Mutating a helical minibinder against a DUF6626 family protein

The starting design is a 92-residue minibinder that meets its target, a DUF6626 family protein from Alteromonadales, through three helices. Everything said here about structures and binding comes from computation rather than measurement.

Target sequence: MQLQDVYAQLKSMNLCKSKYQFSSEFLGMSKGYYSSVVLTRNDKPSICVLSILEYTLKVLASANNGSKNMIAFGSQNKLLWLAEQVRFLIDENCRSRKRKVYSF

Starting design: SYRERLERRLRRAARRFLRASRGGRERALREFRDALMLLMFNMAESDRAFEEYGRAAKTIIAAAREARTRRQKRSVLREARRELRAIRRRNQ

Co-folded model of the target and the binder:
């Protein structure tokens, strides 16, 4: 699972229309962040960016809970599942950072 | 399309799962799980479908974890293809 999988799923659900929207509304970064930093430079997002994404997905899932005007069936469960995958990415980054924080 | 990319990803992951040595088995299983889950959830058009496909995927992944021989791995992959065909017919 990569960040690109999350973007593609959100786009297929019509919850995200562009890379600019993904950067600003889901990642909390400048509108060019996803395309230039993630896609072009292939830099891994920080734990901070991933945490904002996880939070935003959970907020969206809660906003659709019990809504009479649900845009797409399954959106709440899909959003919670995506947030769980983002949590796994955060955990993987934490394990990698612990290895690199070795001072000696 | 995005779904076609997911289908190609699953075919690659299935091939790697079938061929994986003991040293590569865990990674191949993880890649197969991710590819299957992404495709089946992309195909789900309701909360009910999402739950049903999630249970089916969990069953297939559990069988994949228990598969030791090439014959057993082929049986798991056959079951996965059968489930995907059933989902496609339901969505028509």
């Amino acid at each position: 699972m990569q960040l690109q999988d999350v973007y593609a799923q959100l786009k297929s659900m019509n919850l995200c229309k562009s890379k600019y929207q993904f950067s600003s509304e889901f990642l909390g970064m400048s509108k060019g962040y996803y395309s230039s930093v993630v896609l072009t430079r292939n830099d891994k997002p920080s734990i901070c960016v991933l945490s904002i994404l996880e939070y935003t997905l959970k907020v969206l899932a809660s906003a659709n809970n019990g809504s009479k005007n649900m845009i797409a069936f399954g959106s709440q469960n899909k959003l919670l599942w995506l947030a769980e995958q983002v949590r796994f990415l955060i955990d993987e980054n934490c394990r990698s950072r612990k290895r690199k924080v070795y001072s000696f | 399309s995005y779904r076609e990319r997911l289908e190609r990803r699953l075919r690659r992951a299935a091939r790697r799962f079938l061929r994986a040595s003991r040293g590569g088995r865990e990674r191949a299983l993880r890649e197969f799980r991710d590819a299957l889950m992404l495709l089946m959830f992309n195909m789900a058009e309701s909360d009910r479908a999402f739950e049903e496909y999630g249970r089916a995927a969990k069953t297939i992944i559990a069988a994949a974890r228990e598969a030791r021989t090439r014959r057993q791995k082929r049986s798991v992959l056959r079951e996965a293809r059968r489930e995907l065909r059933a989902i496609r017919r339901r969505n028509q």

On the binder's first helix, Y2 lies against the target's A8 and Q9, and R9 pairs with the target's D5. The second helix sets D34 and L38 by the target's amino terminus, and M37 and F41 against the target's W81. The backbones of the binder's F41 and A44 hydrogen bond to the target's K78. From the third helix, D47 and F50 reach the stretch of target between G74 and W81.

The first design changes R to V at position 9. Following this mutation, the binder is predicted to bind much less tightly. The arginine forms a salt bridge with the target's D5, which a short, uncharged valine cannot replace. The variant cannot be placed reliably on the target, so the lost charge pair is a likely explanation rather than a visible one.

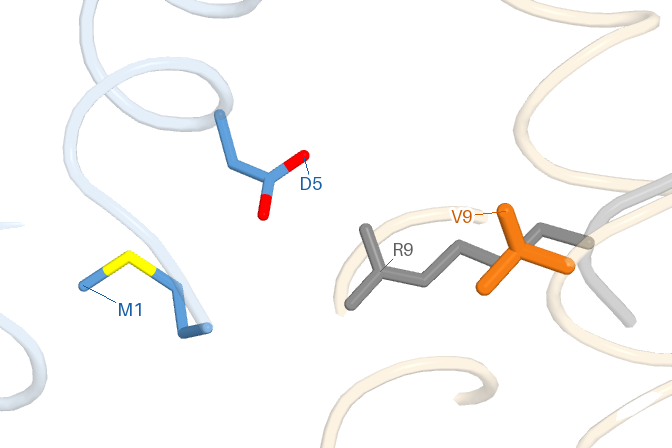
R to V at position 9 near the target's M1 and D5, with the old side chain in gray, the new one in orange and target residues in blue. In every panel, a dashed line is a polar contact in that particular model; a bond that most other predictions lack is treated as absent in the text.

The next design combines Y to R at position 2 with D to E at position 47. Against the running best, still the starting design, the pair is predicted to make a far poorer binder. Y2 covers the target's A8 and Q9 and hydrogen bonds to Q9, while D47 hydrogen bonds to the target's N77 and the backbone of G74. Arginine trades a ring for a flexible, charged chain, and glutamate moves the acid one carbon further out. No dependable pose emerges, and either mutation could be responsible.

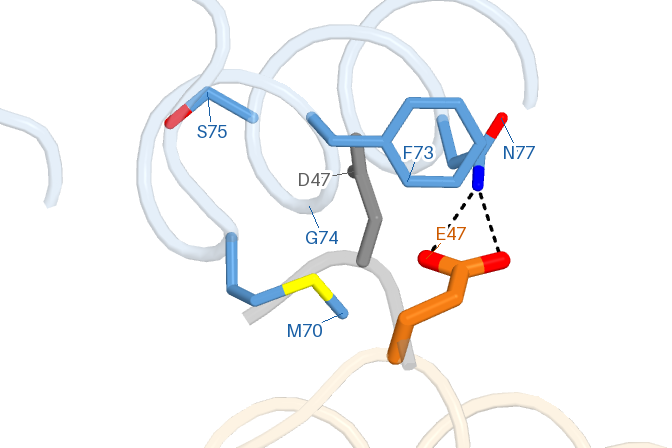
D to E at position 47, with the target's F73, G74 and N77.

With F to L at position 50, on the third helix, predicted affinity decreases. The phenylalanine rests against the target's N77, K78 and W81. Leucine is also hydrophobic, but smaller and branched, and may cover that surface less well. Where the variant sits is uncertain.

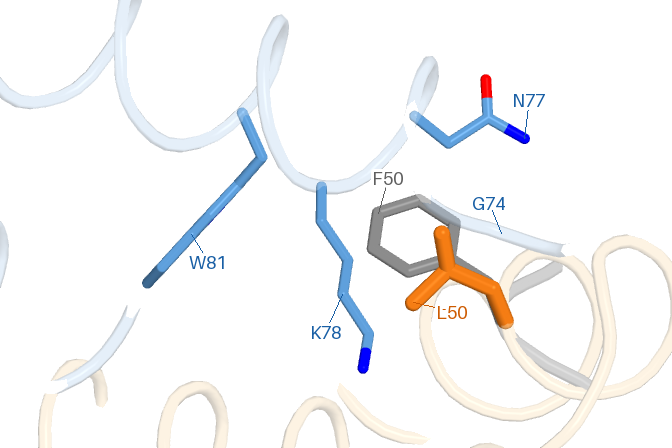
F to L at position 50, with the target's N77, K78 and W81.

Another design pairs L to R at position 6 with D to Q at position 47. Of the two, running best and variant, the running best is the better predicted binder by a wide margin. L6, on the first helix, only grazes the target's Q9, and arginine puts a long cation there. Glutamine at 47 can still hydrogen bond, but changes both the reach and the charge presented to the target's G74 and N77. The model does not settle on a pose, and the two effects cannot be separated.

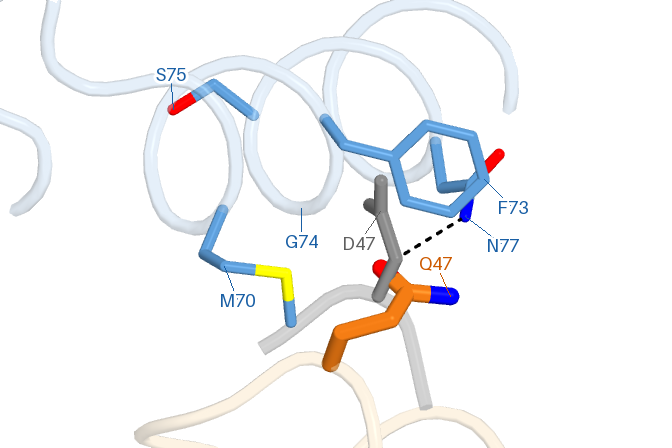
D to Q at position 47, with the target's F73, G74 and N77.

Following F to Q at position 50, the modelled complex shows impaired binding. A polar amide replaces the ring that lies over the target's N77, K78 and W81, and again the placement is unreliable. As with leucine, the side chain may offer too little surface.

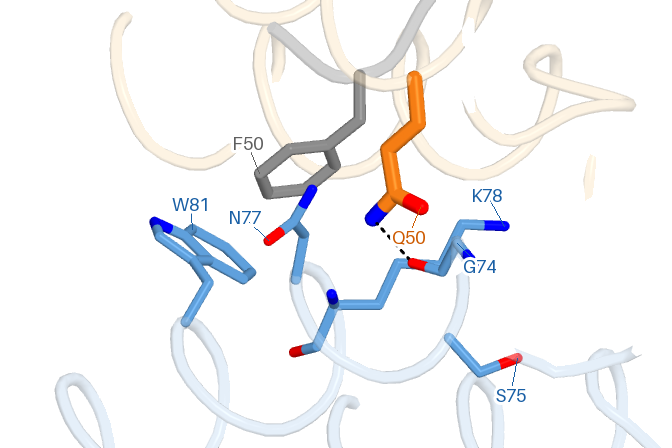
F to Q at position 50, with the target's N77, K78 and W81.

With F to R at position 50, the binder is expected to bind about as tightly as the running best. The pose shifts, however. Arginine gives up the target's N77 and W81, lies along G74 and K78, and hydrogen bonds to S75, at the price of a positive charge close to that of K78. The binder's Y2 leaves the target's Q9 to bond with D5, and D34 loses its bond to the target's M1. Meanwhile the binder's F41 and D47 pick up the target's K78 and A72, respectively. Gains and losses seem to cancel, and the mutation is not kept.

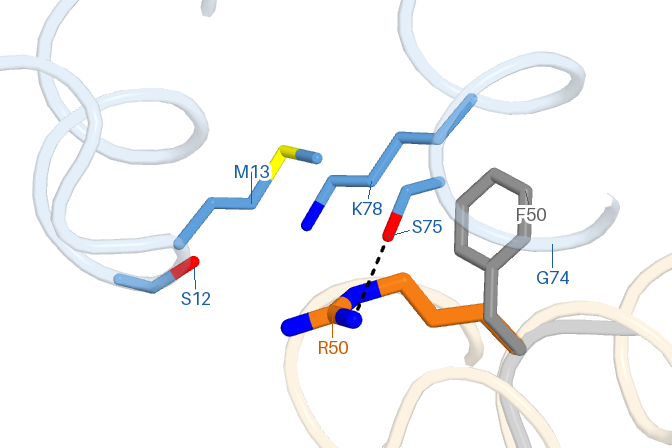
F to R at position 50, with the old binder laid onto the new pose and the target's G74, S75 and K78 drawn.

Against the running best, L to Y at position 38 is predicted to leave a much poorer binder. This second-helix leucine nestles among the target's M1, D5, Q9 and W81, and its backbone hydrogen bonds to Q9. A longer, rigid tyrosine probably crowds so enclosed a spot, though there is no trustworthy pose to confirm a clash.

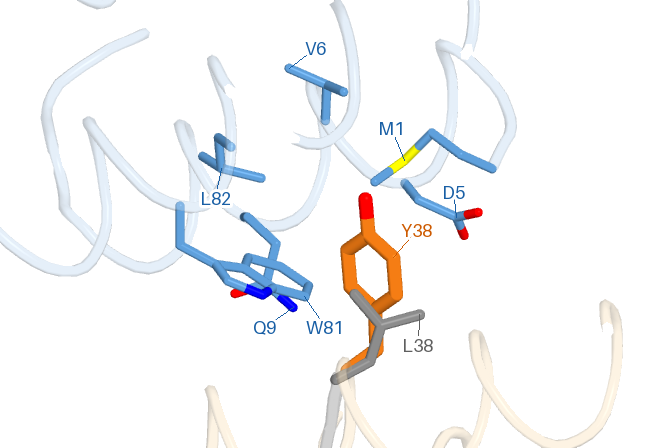
L to Y at position 38, with the target's M1, D5, Q9 and W81.

For Y to K at position 2 together with D to G at position 34, computed affinity falls sharply. Lysine removes the ring from the target's A8 and Q9. Glycine removes the side chain that hydrogen bonds to the backbone of the target's M1, and it also tends to loosen helices. The variant's position is unresolved, and this design cannot apportion the loss.

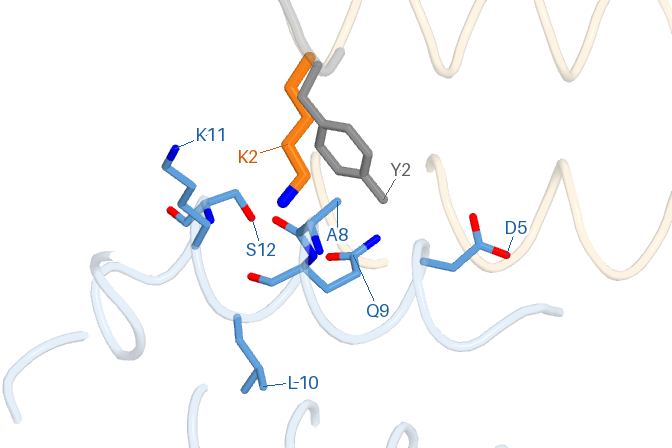
Y to K at position 2, with the variant laid onto the earlier design's pose and the target's A8, Q9 and S12 drawn.

Between the running best and a design with Y to F at position 2, the prediction favors the running best. The ring survives and only the hydroxyl goes, which suggests that the hydrogen bond to the target's Q9 matters in its own right. That remains an inference, since the variant does not dock convincingly.

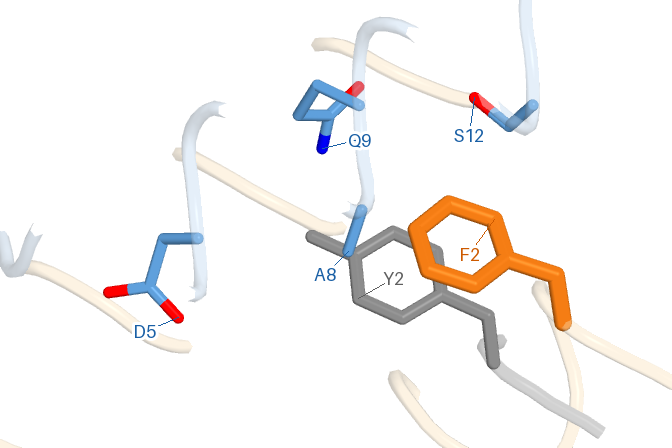
Y to F at position 2, with the target's A8 and Q9.

Following L to R at position 6 and R to H at position 9, the complex is predicted to show severely impaired binding. L6 has only a marginal contact with the target's Q9 to lose, whereas R9 has its salt bridge to the target's D5. Histidine is shorter and mostly neutral, so a lost bridge would fit the valine result. But the pose is uncertain, and the new arginine at 6 may contribute.

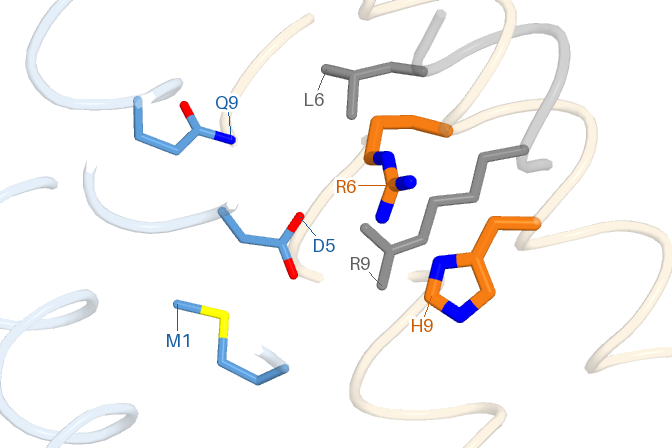
L to R at position 6 and R to H at position 9, with the target's M1, D5 and Q9.

With M to Q at position 37, the binder is predicted to bind more tightly. Glutamine, similar in length but polar at its tip, lies against the target's W81 just as methionine does. The difference appears one helical turn away, where the binder's F41 gains packing against the target's Q9, M13 and K78. The mutation may let the second helix seat more snugly. This design becomes the running best.

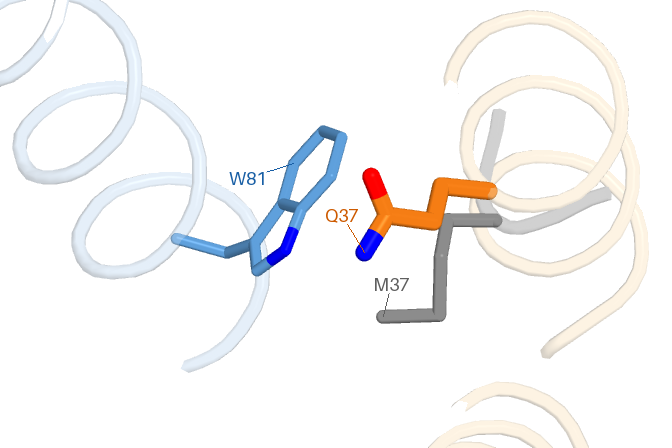
M to Q at position 37, with the target's W81.

On that background, Y to F at position 53 and G to Q at position 54 are predicted to give a better binder than the running best. Neither third-helix residue has a consistent contact with the target beforehand. Afterwards F53 still has none, Q54 just brushes the target's W81, and the binder's L38 loses its contact with W81. These contacts do not explain the gain. Replacing glycine may steady the helix, but neither mutation can be credited alone. Both are carried forward.

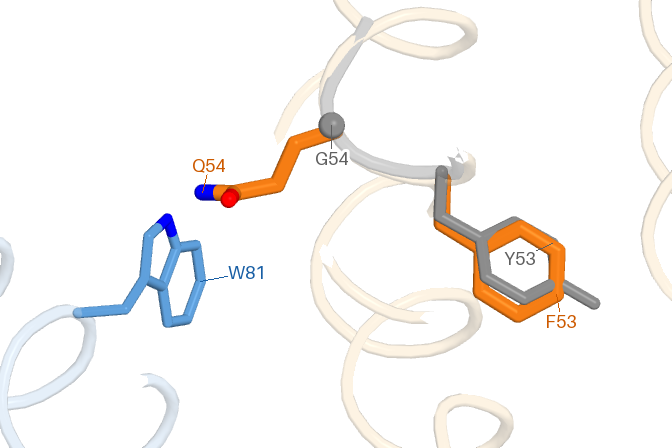
Y to F at position 53 and G to Q at position 54, with the target's W81.

With I to V at position 60, predicted affinity increases. Neither side chain, at this point on the third helix, makes lasting contact with the target, and the binder's D47 actually loses its hydrogen bond to the target's N77. Removing a methyl group might adjust the binder's own packing, but the interface offers no explanation. This is now the running best.

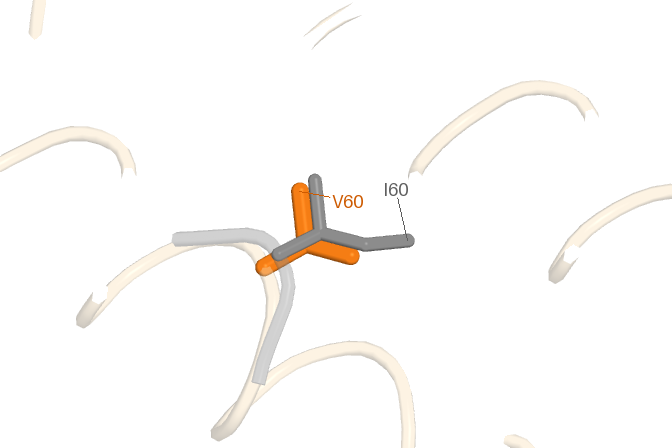
I to V at position 60, with no target residue close enough to be drawn.

The next design has F to H at position 41 and N to R at position 42. Of the two, running best and variant, the running best is expected to bind far better. In it, F41 spans the target's Q9, M13, K78, W81 and L82, and N42 hydrogen bonds to the target's S12. The smaller, more polar histidine keeps only W81 and the backbone bond to K78, while arginine merely skims Q9, S12 and K78. The binder's L38 regains W81, but F53, which does reach W81 in the running best, loses it. Reduced hydrophobic packing and the missing S12 bond are both plausible causes.

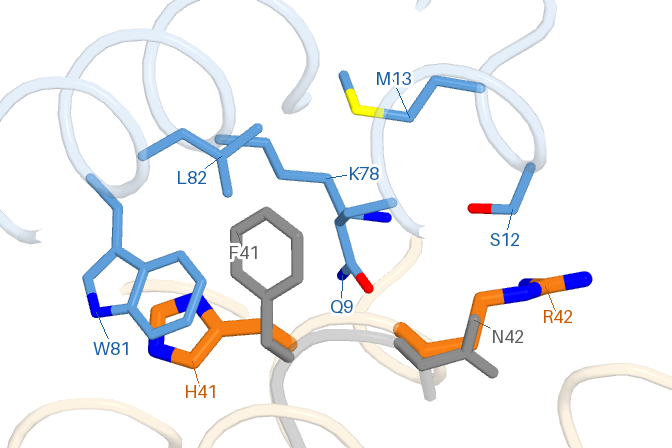
F to H at position 41 and N to R at position 42, with the target's Q9, S12, M13, K78, W81 and L82.

Following Y to K at position 2 on its own, the modelled complex shows greatly impaired binding. In the running best, the tyrosine lies across the target's A8, Q9 and S12 and hydrogen bonds to Q9, whereas lysine touches only S12. The binder also loses the bonds from L38 to the target's Q9 and from N42 to S12, along with the contact between F53 and W81. D47 recovers its bonds to the target's G74 and N77, evidently without making up the difference. The tyrosine seems to hold its neighbours in register.

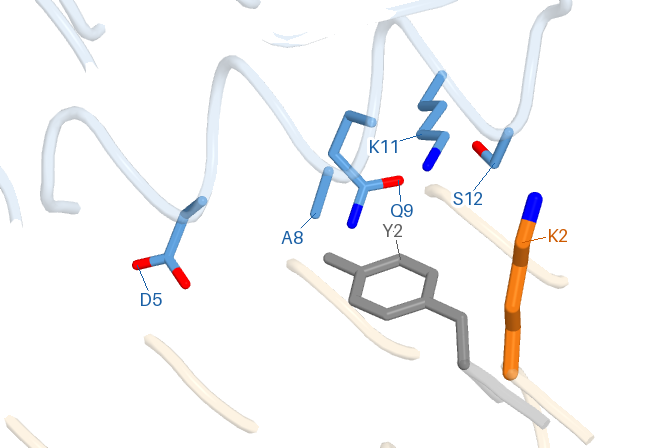
Y to K at position 2, with the target's A8, Q9 and S12.

With D to T at position 47 and F to I at position 53, the binder is predicted to bind much less tightly. Threonine keeps the contact that aspartate has with the target's F73 in the running best, and adds hydrogen bonds to the backbones of F73 and G74. Isoleucine, however, no longer reaches the target's W81, and the binder's F41 comes away from the target's Q9, M13 and K78. The lost packing probably outweighs the new bonds, though either mutation could be behind it.

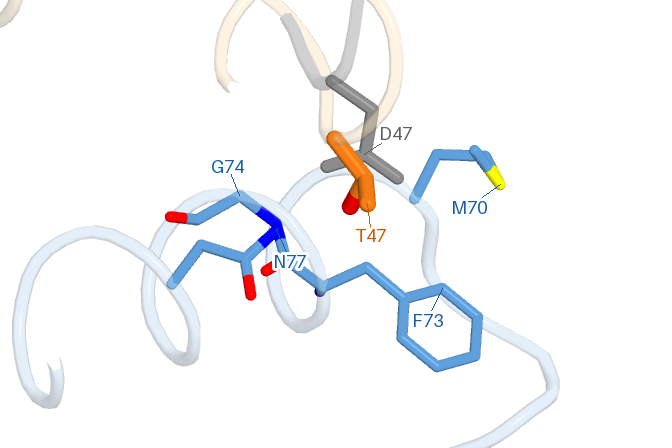
D to T at position 47, with the target's F73, G74 and N77.

The best design overall carries M to Q at position 37, Y to F at position 53, G to Q at position 54 and I to V at position 60. It is predicted to bind far better than the start, and its interface is modelled with confidence.

Final design: SYRERLERRLRRAARRFLRASRGGRERALREFRDALQLLMFNMAESDRAFEEFQRAAKTVIAAAREARTRRQKRSVLREARRELRAIRRRNQ

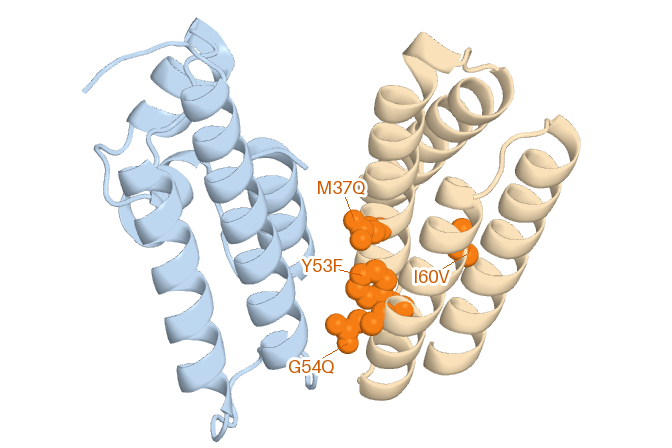
The whole final complex, with the target in pale blue, the binder in pale orange and the side chains that differ from the start as orange spheres.

The predictions favor a binder that spans both target helices, the one bearing Q9 and M13 and the one bearing K78 and W81. F41 does this in the best design, with a compact leucine at 38 nearby and N42 bonding to the target's S12. Along the target's amino-terminal helix, they favor tyrosine at 2, with both ring and hydroxyl, and arginine at 9 opposite D5. Around the target's W81, they favor glutamine at 37 and phenylalanine at 50, where arginine is tolerated in a shifted pose. F53 with Q54 helps as a pair, and valine at 60 helps without touching the target. Aspartates at 34 and 47 are reasonable to keep, although neither is tested alone.

The predictions argue against lysine or phenylalanine at 2, valine at 9, tyrosine at 38, and leucine or glutamine at 50. They also caution against chasing hydrogen bonds to the target's F73 and G74 loop at the expense of packing around the binder's F41.